The nanobody covered a patch of mouse alpha-tocopherol transfer protein-like (Ttpal) where helices, loops and short stretches of strand meet. The surface was largely polar and rich in lysine and arginine, with a pair of glutamates on one helix. All structures and outcomes described here were computed, and remain plausible predictions that no experiment has checked.

Target sequence: MSEESDSLRTSPSVASLSENELPLPPPDPPGYVCSLTEDLVTKAREELQEKPEWRLRDVQALRDMVRKEYPYLSTSLDDAFLLRFLRARKFDYDRALQLLVNYHGCRRSWPEVFSNLRPSALKDVLNSGFLTVLPHTDPRGCHVLCIRPDRWIPSNYPITENIRAVYLTLEKLIQSEETQVNGIVILADYKGVSLSKASHFGPFIAKKVIGILQDGFPIRIKAVHIVNEPRIFKGIFAIIKPFLKEKIANRFFLHGSDLNSLHTNLPRNILPKEYGGTAGELDTASWNAVLLASEEDFVKEFCQPMPACDNLLGQPLLPEGLISDAQCDDSMRAMKSQLYSCY

Starting nanobody: QVQLQESGGGLVQPGGSLRLSCAASGFTFSSYEMSWVRQAPGEGREWVSSISSSGSTIYYADSVKGRFTIARDNVKNTLYLLMDSLKSDDTAVYYCARGYDEESYYGLDVWGQGTQVTVSS

Backbone model:
């Protein structure tokens, strides 16, 4: 097979390739219509290197690279879908392609989190109030994802359900072009978190979650605001810090009980009363309703059987389960390297 | 050494105007979002306004929208806050703060010493 990639042979430039050895290329996706305001177009140009006049050319370039380098990867090739990855990597094609490959690889490698990922499967965590999105964006247009570990009771459901709820929420948020450009902010309330509860989020799980957020998910996290953290939190943070890239680690802000420090970053008018704000009581029901209203979209996109053709790339994307360093050989090291690209 | 120095505060009557300046040194000013934050006597700090590194994207707190104008001069490495229609509620120490650089920092990491603005009849 030619290295020029084996899309469907209606194009003359690749007529010399053997069409019998490759599946037909997917149909051309629907045309993209940008929904960004003029201000967001300017922000995307300056912060993400997104040039409206070249946007569809850039999407087509990424599509062509996927078809050429990963012809059997089961992925959407829609303009809107690919654009998420370009935006998350500032229109660097190679980095966007790697992110797209990692995005799919991560989902395949961690079925405990990503299998059957839909709102109705997560009602225990949604009803607990562990996670919500605040109804108002911050002044920069970022949604504020509010996480409250104190609401989680480990005997009610395992920690993986919390992780599933986070990724479910992130999948919903990145559908918004405004969010793709602006990013999100996390507000994590550590009130009442004990060392015993924190031990459920050990180094193994921390490495996987952080790896996916940094290298396997097309979203930009602008800041992580920690409030009400107990004295042990600096020790907990020291355990996770080795898995953070330096620039992500610099986005963690520890406010303690000092709500004044928080309010210089997140104005009181977008915060609920619980965090010294004026936006009323913390509301978890509205976000839960948004997620549940999207049930069919999630089932369609994320709960279908895995296509058998994923292995037609000539190698597995990631091995089933994790392999310890003590049991690796050279070919296992290569598979392990693909697995770690998701972390 | 990274430094921010505010100036231009003072006493003014309600309805009056002031222009605050913030001189930046020791870093590449044009790479950073810049912010104004104020603190009234006995109160916590309140975010006022932010401006992107190029000046093309501007944000205001609801309490000052339509009355205050943020601006920057990347040649002179200076941030400005033009305050019109001042009210007694605007009485505060006003701080200049360095915001995020998309590659490195998110949030307000360097602060000036502040300049006092007093609005009284």
């Amino acid at each position: 097979m030619s290295e020029e990639s084996d899309s469907l042979r209606t194009s003359p430039s690749v007529a010399s390739l053997s069409e019998n050895e490759l599946p037909l290329p997917p149909p051309d996706p629907p045309g993209y219509v940008c929904s960004l305001t003029e201000d967001l177009v300017t922000k995307a140009r300056e912060e993400l290197q997104e040039k409206p006049e070249w946007r569809l050319r850039d999407v087509q370039a990424l599509r062509d690279m996927v078809r050429k380098e990963y012809p059997y990867l089961s992925t959407s090739l829609d303009d809107a879908f690919l654009l998420r990855f370009l935006r998350a990597r500032k229109f660097d094609y190679d980095r966007a392609l790697q992110l797209l490959v990692n995005y799919h690889g991560c989902r395949r490698s961690w079925p405990e989190v990503f299998s059957n990922l839909r709102p109705s499967a997560l009602k225990d965590v949604l009803n607990s109030g562990f996670l919500t999105v605040l109804p108002h964006t911050d002044p920069r247009g970022c949604h504020v994802l509010c996480i409250r570990p104190d609401r989680w009771i480990p005997s009610n459901y395992p920690i993986t359900e919390n992780i599933r709820a986070v990724y479910l929420t992130l999948e919903k948020l990145i559908q918004s072009e405004e969010t793709q450009v602006n990013g999100i902010v996390i507000l994590a309330d550590y009130k009442g978190v004990s060392l015993s509860k924190a031990s459920h989020f050990g180094p193994f799980i921390a490495k996987k979650v952080i790896g996916i957020l940094q290298d396997g998910f097309p979203i930009r996290i602008k800041a992580v605001h920690i409030v009400n953290e107990p004295r042990i939190f600096k020790g907990i943070f020291a355990i996770i810090k080795p898995f953070l890239k330096e620039k992500i680690a610099n986005r963690f802000f520890l406010h303690g009980s000092d709500l004044n420090s928080l309010h210089t970053n997140l104005p009181r008018n977008i915060l609920p009363k619980e965090y010294g704000g004026t936006a009323g009581e913390l509301d978890t029901a509205s976000w839960n309703a948004v997620l549940l209203a999207s049930e069919e979209d999630f089932v369609k996109e994320f709960c279908q059987p895995m296509p058998a053709c994923d292995n037609l790339l000539g190698q597995p994307l990631l091995p089933e389960g994790l392999i310890s360093d003590a049991q690796c050989d050279d070919s296992m090291r290569a598979m392990k390297s693909q697995l770690y690209s998701c972390y | 050494q990274v430094q921010l120095q505010e100036s231009g505060g003072g006493l003014v009557q309600p309805g009056g105007s002031l222009r605050l300046s913030c001189a930046a040194s020791g870093f590449t000013f044009s790479s950073y979002e810049m912010s104004w934050v104020r603190q009234a006597p006995g109160e916590g700090r309140e975010w006022v306004s932010s401006i992107s590194s190029s000046g093309s994207t501007i944000y205001y707190a609801d309490s000052v929208k339509g009355r205050f104008t943020i601006a920057r001069d990347n040649v002179k490495n200076t941030l400005y806050l033009l305050m019109d229609s001042l009210k007694s509620d605007d009485t505060a120490v006003y701080y200049c703060a360095r915001g995020y650089d998309e590659e490195s920092y998110y949030g307000l990491d360097v602060w000036g010493q502040g300049t006092q603005v007093t609005v009284s009849s």

Numbering ran sequentially along each chain, without an antibody scheme. At the start, the binder's CDR2 loop hydrogen-bonded to target K43, E46 and R140, its CDR3 loop formed salt bridges with target K90, R220 and K222, and its framework rested against target P139 and T264. Each candidate was made from, and compared with, the best design so far, called the template.

The predicted affinity conferred by L108F+V110Y exceeded that of the starting template. In CDR3, L108 had only grazed target T264 and N265, whereas phenylalanine lay against T264, perhaps because its broad ring reached further. Position 110 made no lasting contact before or after. Binder Y100 also settled against target F253, and binder Y106 against target D138 and N265. Both swaps were carried forward.

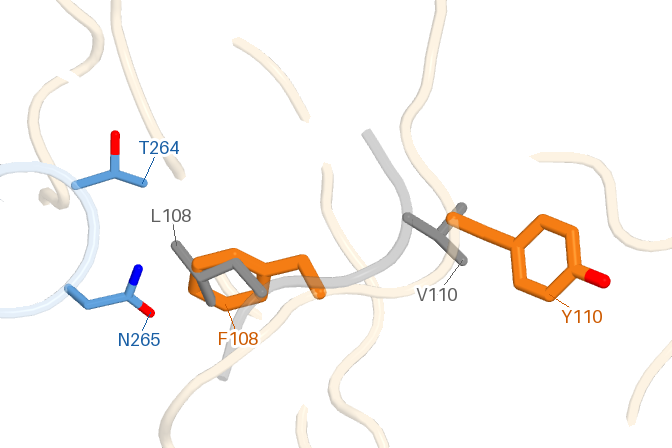
L108F+V110Y near target T264 and N265, with old side chains in gray, new ones in orange and target residues in blue. Throughout, dashed lines are the polar contacts of just the one model drawn; the text goes by what most predictions agree on, which may be fewer bonds.

It seemed that S104G+F108M+Y110V left predicted affinity far lower. In the template's CDR3, S104 had brushed target K222 and R251, and F108 had leaned on target T264. The candidate could not be placed reliably on the target, so its contacts offered no explanation. Glycine may have made the loop too flexible, but the three swaps were not separated. The template stood.

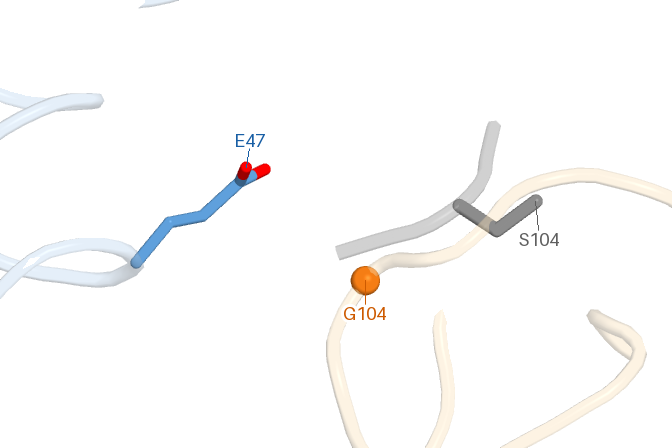
S104G near target E47, with the old binder laid onto the new pose.

When S50V+S56G was introduced, the computed verdict for binding was impairment. In CDR2, valine replaced the hydrogen bond from S50 to target R140 with simple packing. Glycine gave up the bond from S56 to target E46 and only skimmed T42 and E46. The loss of these hydroxyls plausibly outweighed contacts gained elsewhere, including a bond from binder S52 to target E46. Neither swap was kept.

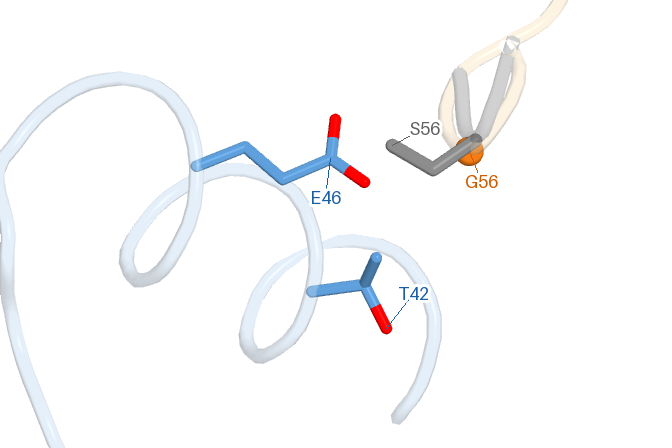
S56G beside target T42 and E46.

The modelled affinity conferred by Y105W+F108M+Y110V trailed that of the template. In CDR3, Y105 had hydrogen-bonded to target E47 and R140 while lying against K43, R140 and K222. Tryptophan, bulkier and lacking the hydroxyl, retained only the K222 contact. Binder M108 scarcely reached target T264, and position 110 again made no stable contact. Either ring change could have been costly, and the candidate was dropped.

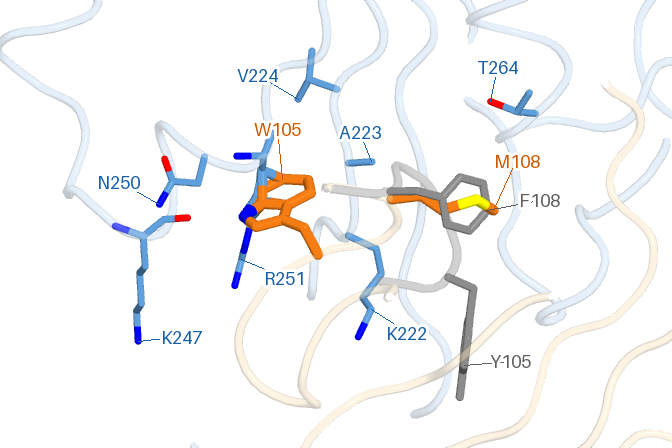
Y105W+F108M among target residues including K222, K247, R251 and T264, with the old binder laid onto the new pose.

F108M alone appeared to leave predicted affinity lower. Methionine held no steady contact where phenylalanine had met target T264, and binder R45 lost its packing there too. This single swap suggested that a rigid ring suited the position better than a flexible chain, and F108 stayed.

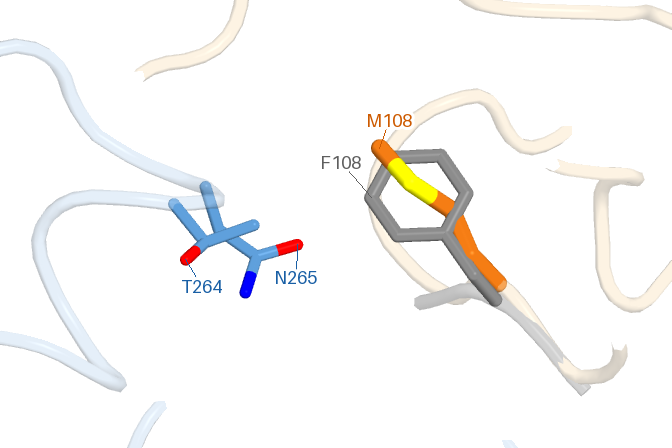
F108M beside target T264 and N265.

With E33A+T57S+I58T+R98K+S104T, the computed verdict for binding was a large improvement. In CDR3, T104 hydrogen-bonded to the backbone of target K222, which serine had merely brushed, while binder D101 and E102 gained contacts with target K247. In CDR1, alanine gave up the salt bridge from E33 to target R140. Position 57 in CDR2 remained at the fringe of the interface, and positions 58 and 98 stayed outside it. No single swap could be credited, and all five entered the template.

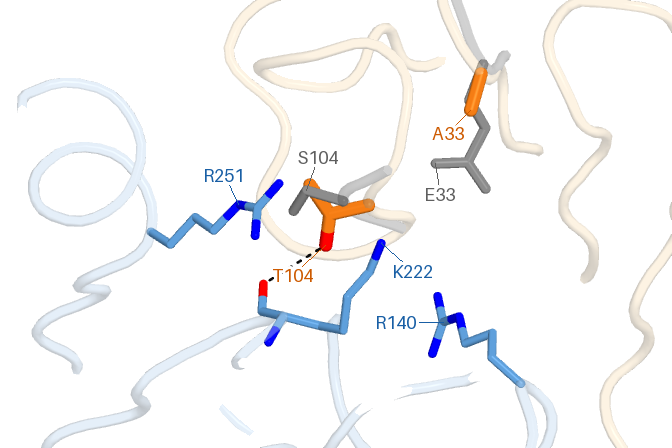
S104T+E33A with target R140, K222 and R251.

The expected affinity conferred by the reversion T104S roughly equalled that of the template. Serine lost the bond to the backbone of target K222 and only grazed R251, so that bond was unlikely to explain the preceding gain by itself. The template kept T104.

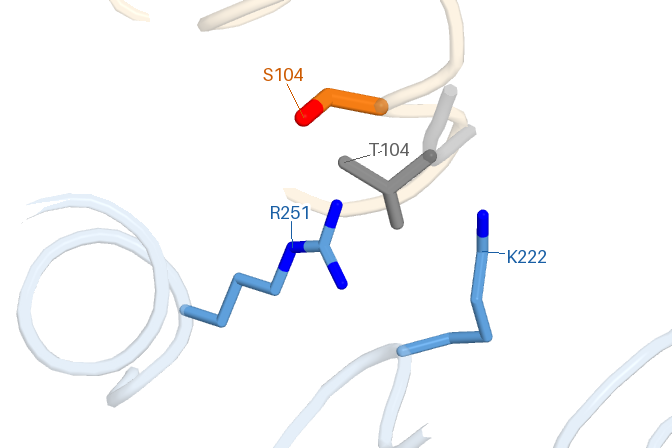
T104S beside target K222 and R251.

It seemed that D101E left predicted affinity about where it was. The longer CDR3 side chain shifted its packing from target K247 to R251 and preserved the salt bridge with R251. Either acid could apparently serve this basic patch, and D101 remained.

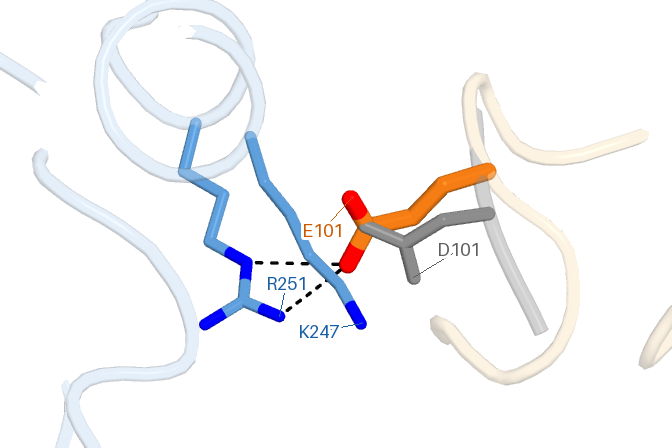
D101E beside target K247 and R251.

When F108Y was introduced, the modelled verdict for binding was essentially no change. Tyrosine still rested on target T264 and added a hydrogen bond to its backbone, but binder R45 lost its own bond to that residue. The ring seemed to matter more than the hydroxyl, and the swap was not adopted.

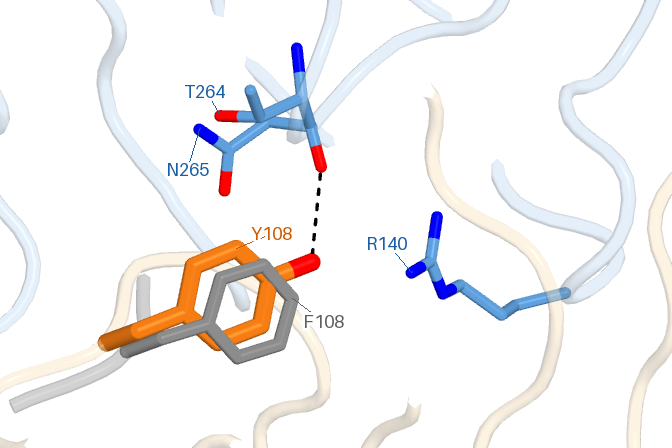
F108Y with target R140, T264 and N265.

The predicted affinity conferred by S53W+A61V surpassed that of the template. Neither original residue had made a lasting contact. In CDR2, W53 now lay against target E46 and hydrogen-bonded to it, an indole offering both a flat face and a donor. In the framework, V61 met target P267, a natural nonpolar pairing. Either or both may have helped, and the pair joined the template.

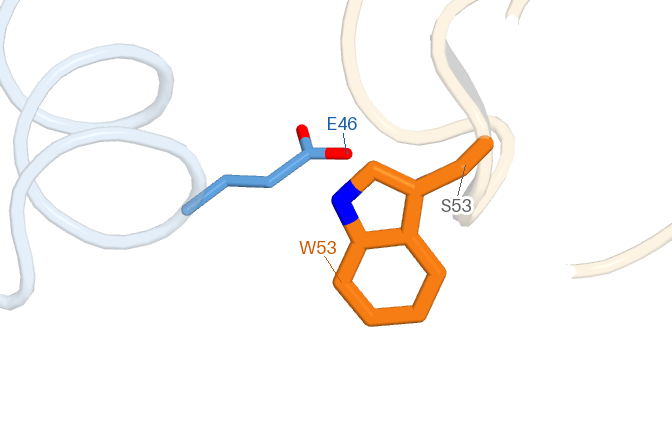
S53W beside target E46.

S57T+E102D appeared to leave computed affinity much as it was. In CDR3, E102 had bridged to target K90 and K247, whereas the shorter aspartate reached only K247. A new salt bridge from binder E103 to target K222 may have compensated. Position 57 stayed marginal, and the template was unchanged.

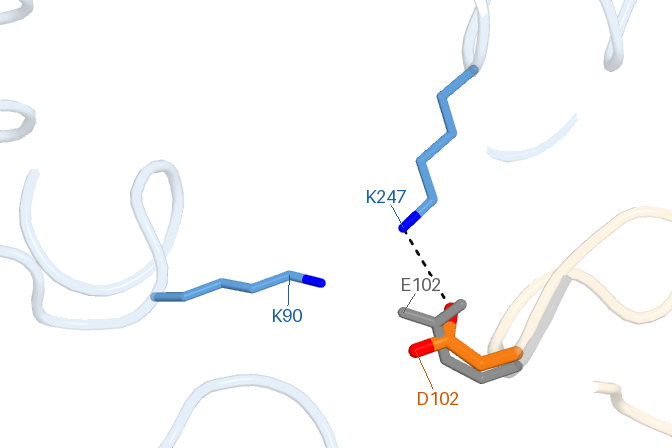
E102D with target K90 and K247.

With S31N+S50V+S57T, the verdict for predicted binding was no appreciable change. Position 31 in CDR1 stayed out of contact, T57 skimmed target K43, and V50 pressed against target R140, which serine had only brushed in this template. The tolerance of valine pointed to S56G as the likelier cause of the earlier CDR2 setback, although the templates differed. None of these swaps was retained.

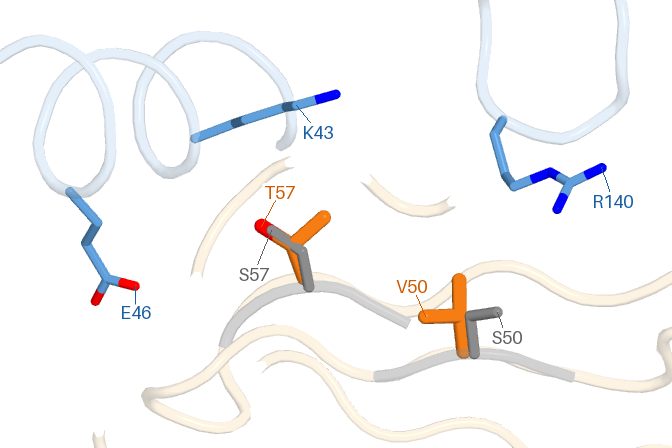
S50V+S57T with target K43, E46 and R140.

The modelled affinity conferred by S50V+S57T+E102D about matched that of the template. Binder V50 again met target R140, and T57 remained peripheral. This time position 102 lost both salt bridges and lay against target L8, close to the like charge of target D6. The contacts did not explain why this cost so little. The template stood.

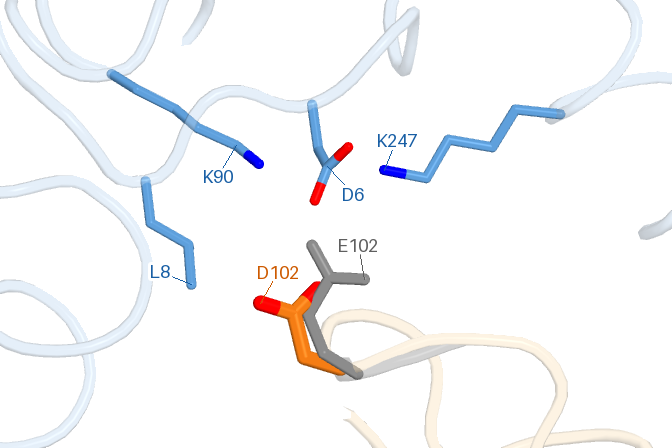
E102D with target D6, L8, K90 and K247.

F108Y, repeated on the newer template, seemed to leave expected affinity about level. Tyrosine again kept the packing and bonded to the backbone of target T264, while binder R45 lost its hold there, suggesting an even exchange. Phenylalanine stayed.

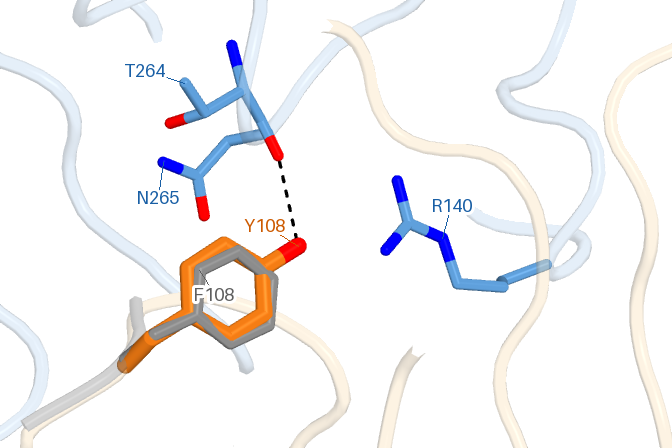
F108Y beside target R140, T264 and N265.

The best design therefore carried E33A+S53W+T57S+I58T+A61V+R98K+S104T+L108F+V110Y. Its interface was modelled with confidence, and its predicted binding was far better than that of the starting nanobody.

Final nanobody: QVQLQESGGGLVQPGGSLRLSCAASGFTFSSYAMSWVRQAPGEGREWVSSISWSGSSTYYVDSVKGRFTIARDNVKNTLYLLMDSLKSDDTAVYYCAKGYDEETYYGFDYWGQGTQVTVSS

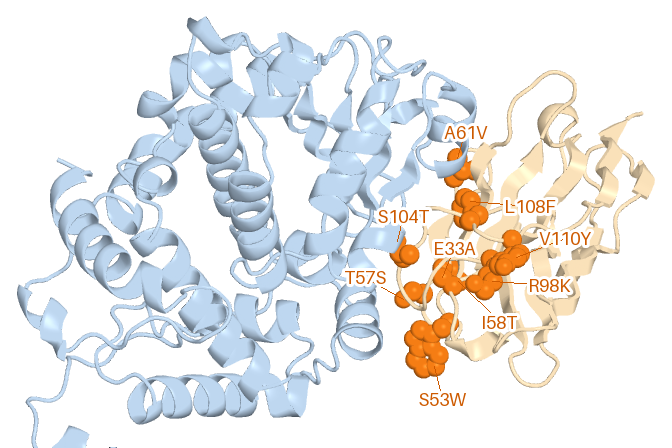
The whole final complex, with the target in pale blue, the binder in pale orange and side chains that differ from the start as orange spheres.

Overall, the predictions favored an acidic, aromatic CDR3. Acids at binder positions 101 to 103 faced target K90, R220, K247 and R251, with either length tolerated at 101 and 102. Binder Y100 covered target F253, Y105 engaged target E47 and R140, and Y106 nestled among target D138, C142, V185, K222 and L266. Position 108 did best with phenylalanine or tyrosine against target T264, and position 104 accepted threonine or serine.

Outside CDR3, the predictions favored hydrogen-bond donors at binder positions 52, 54 and 56 around target E46, along with the combination of tryptophan at 53 and valine at 61, the latter against target P267. They disfavored methionine at 108 and, less certainly because these swaps were never isolated, glycine at 56 or 104 and tryptophan at 105.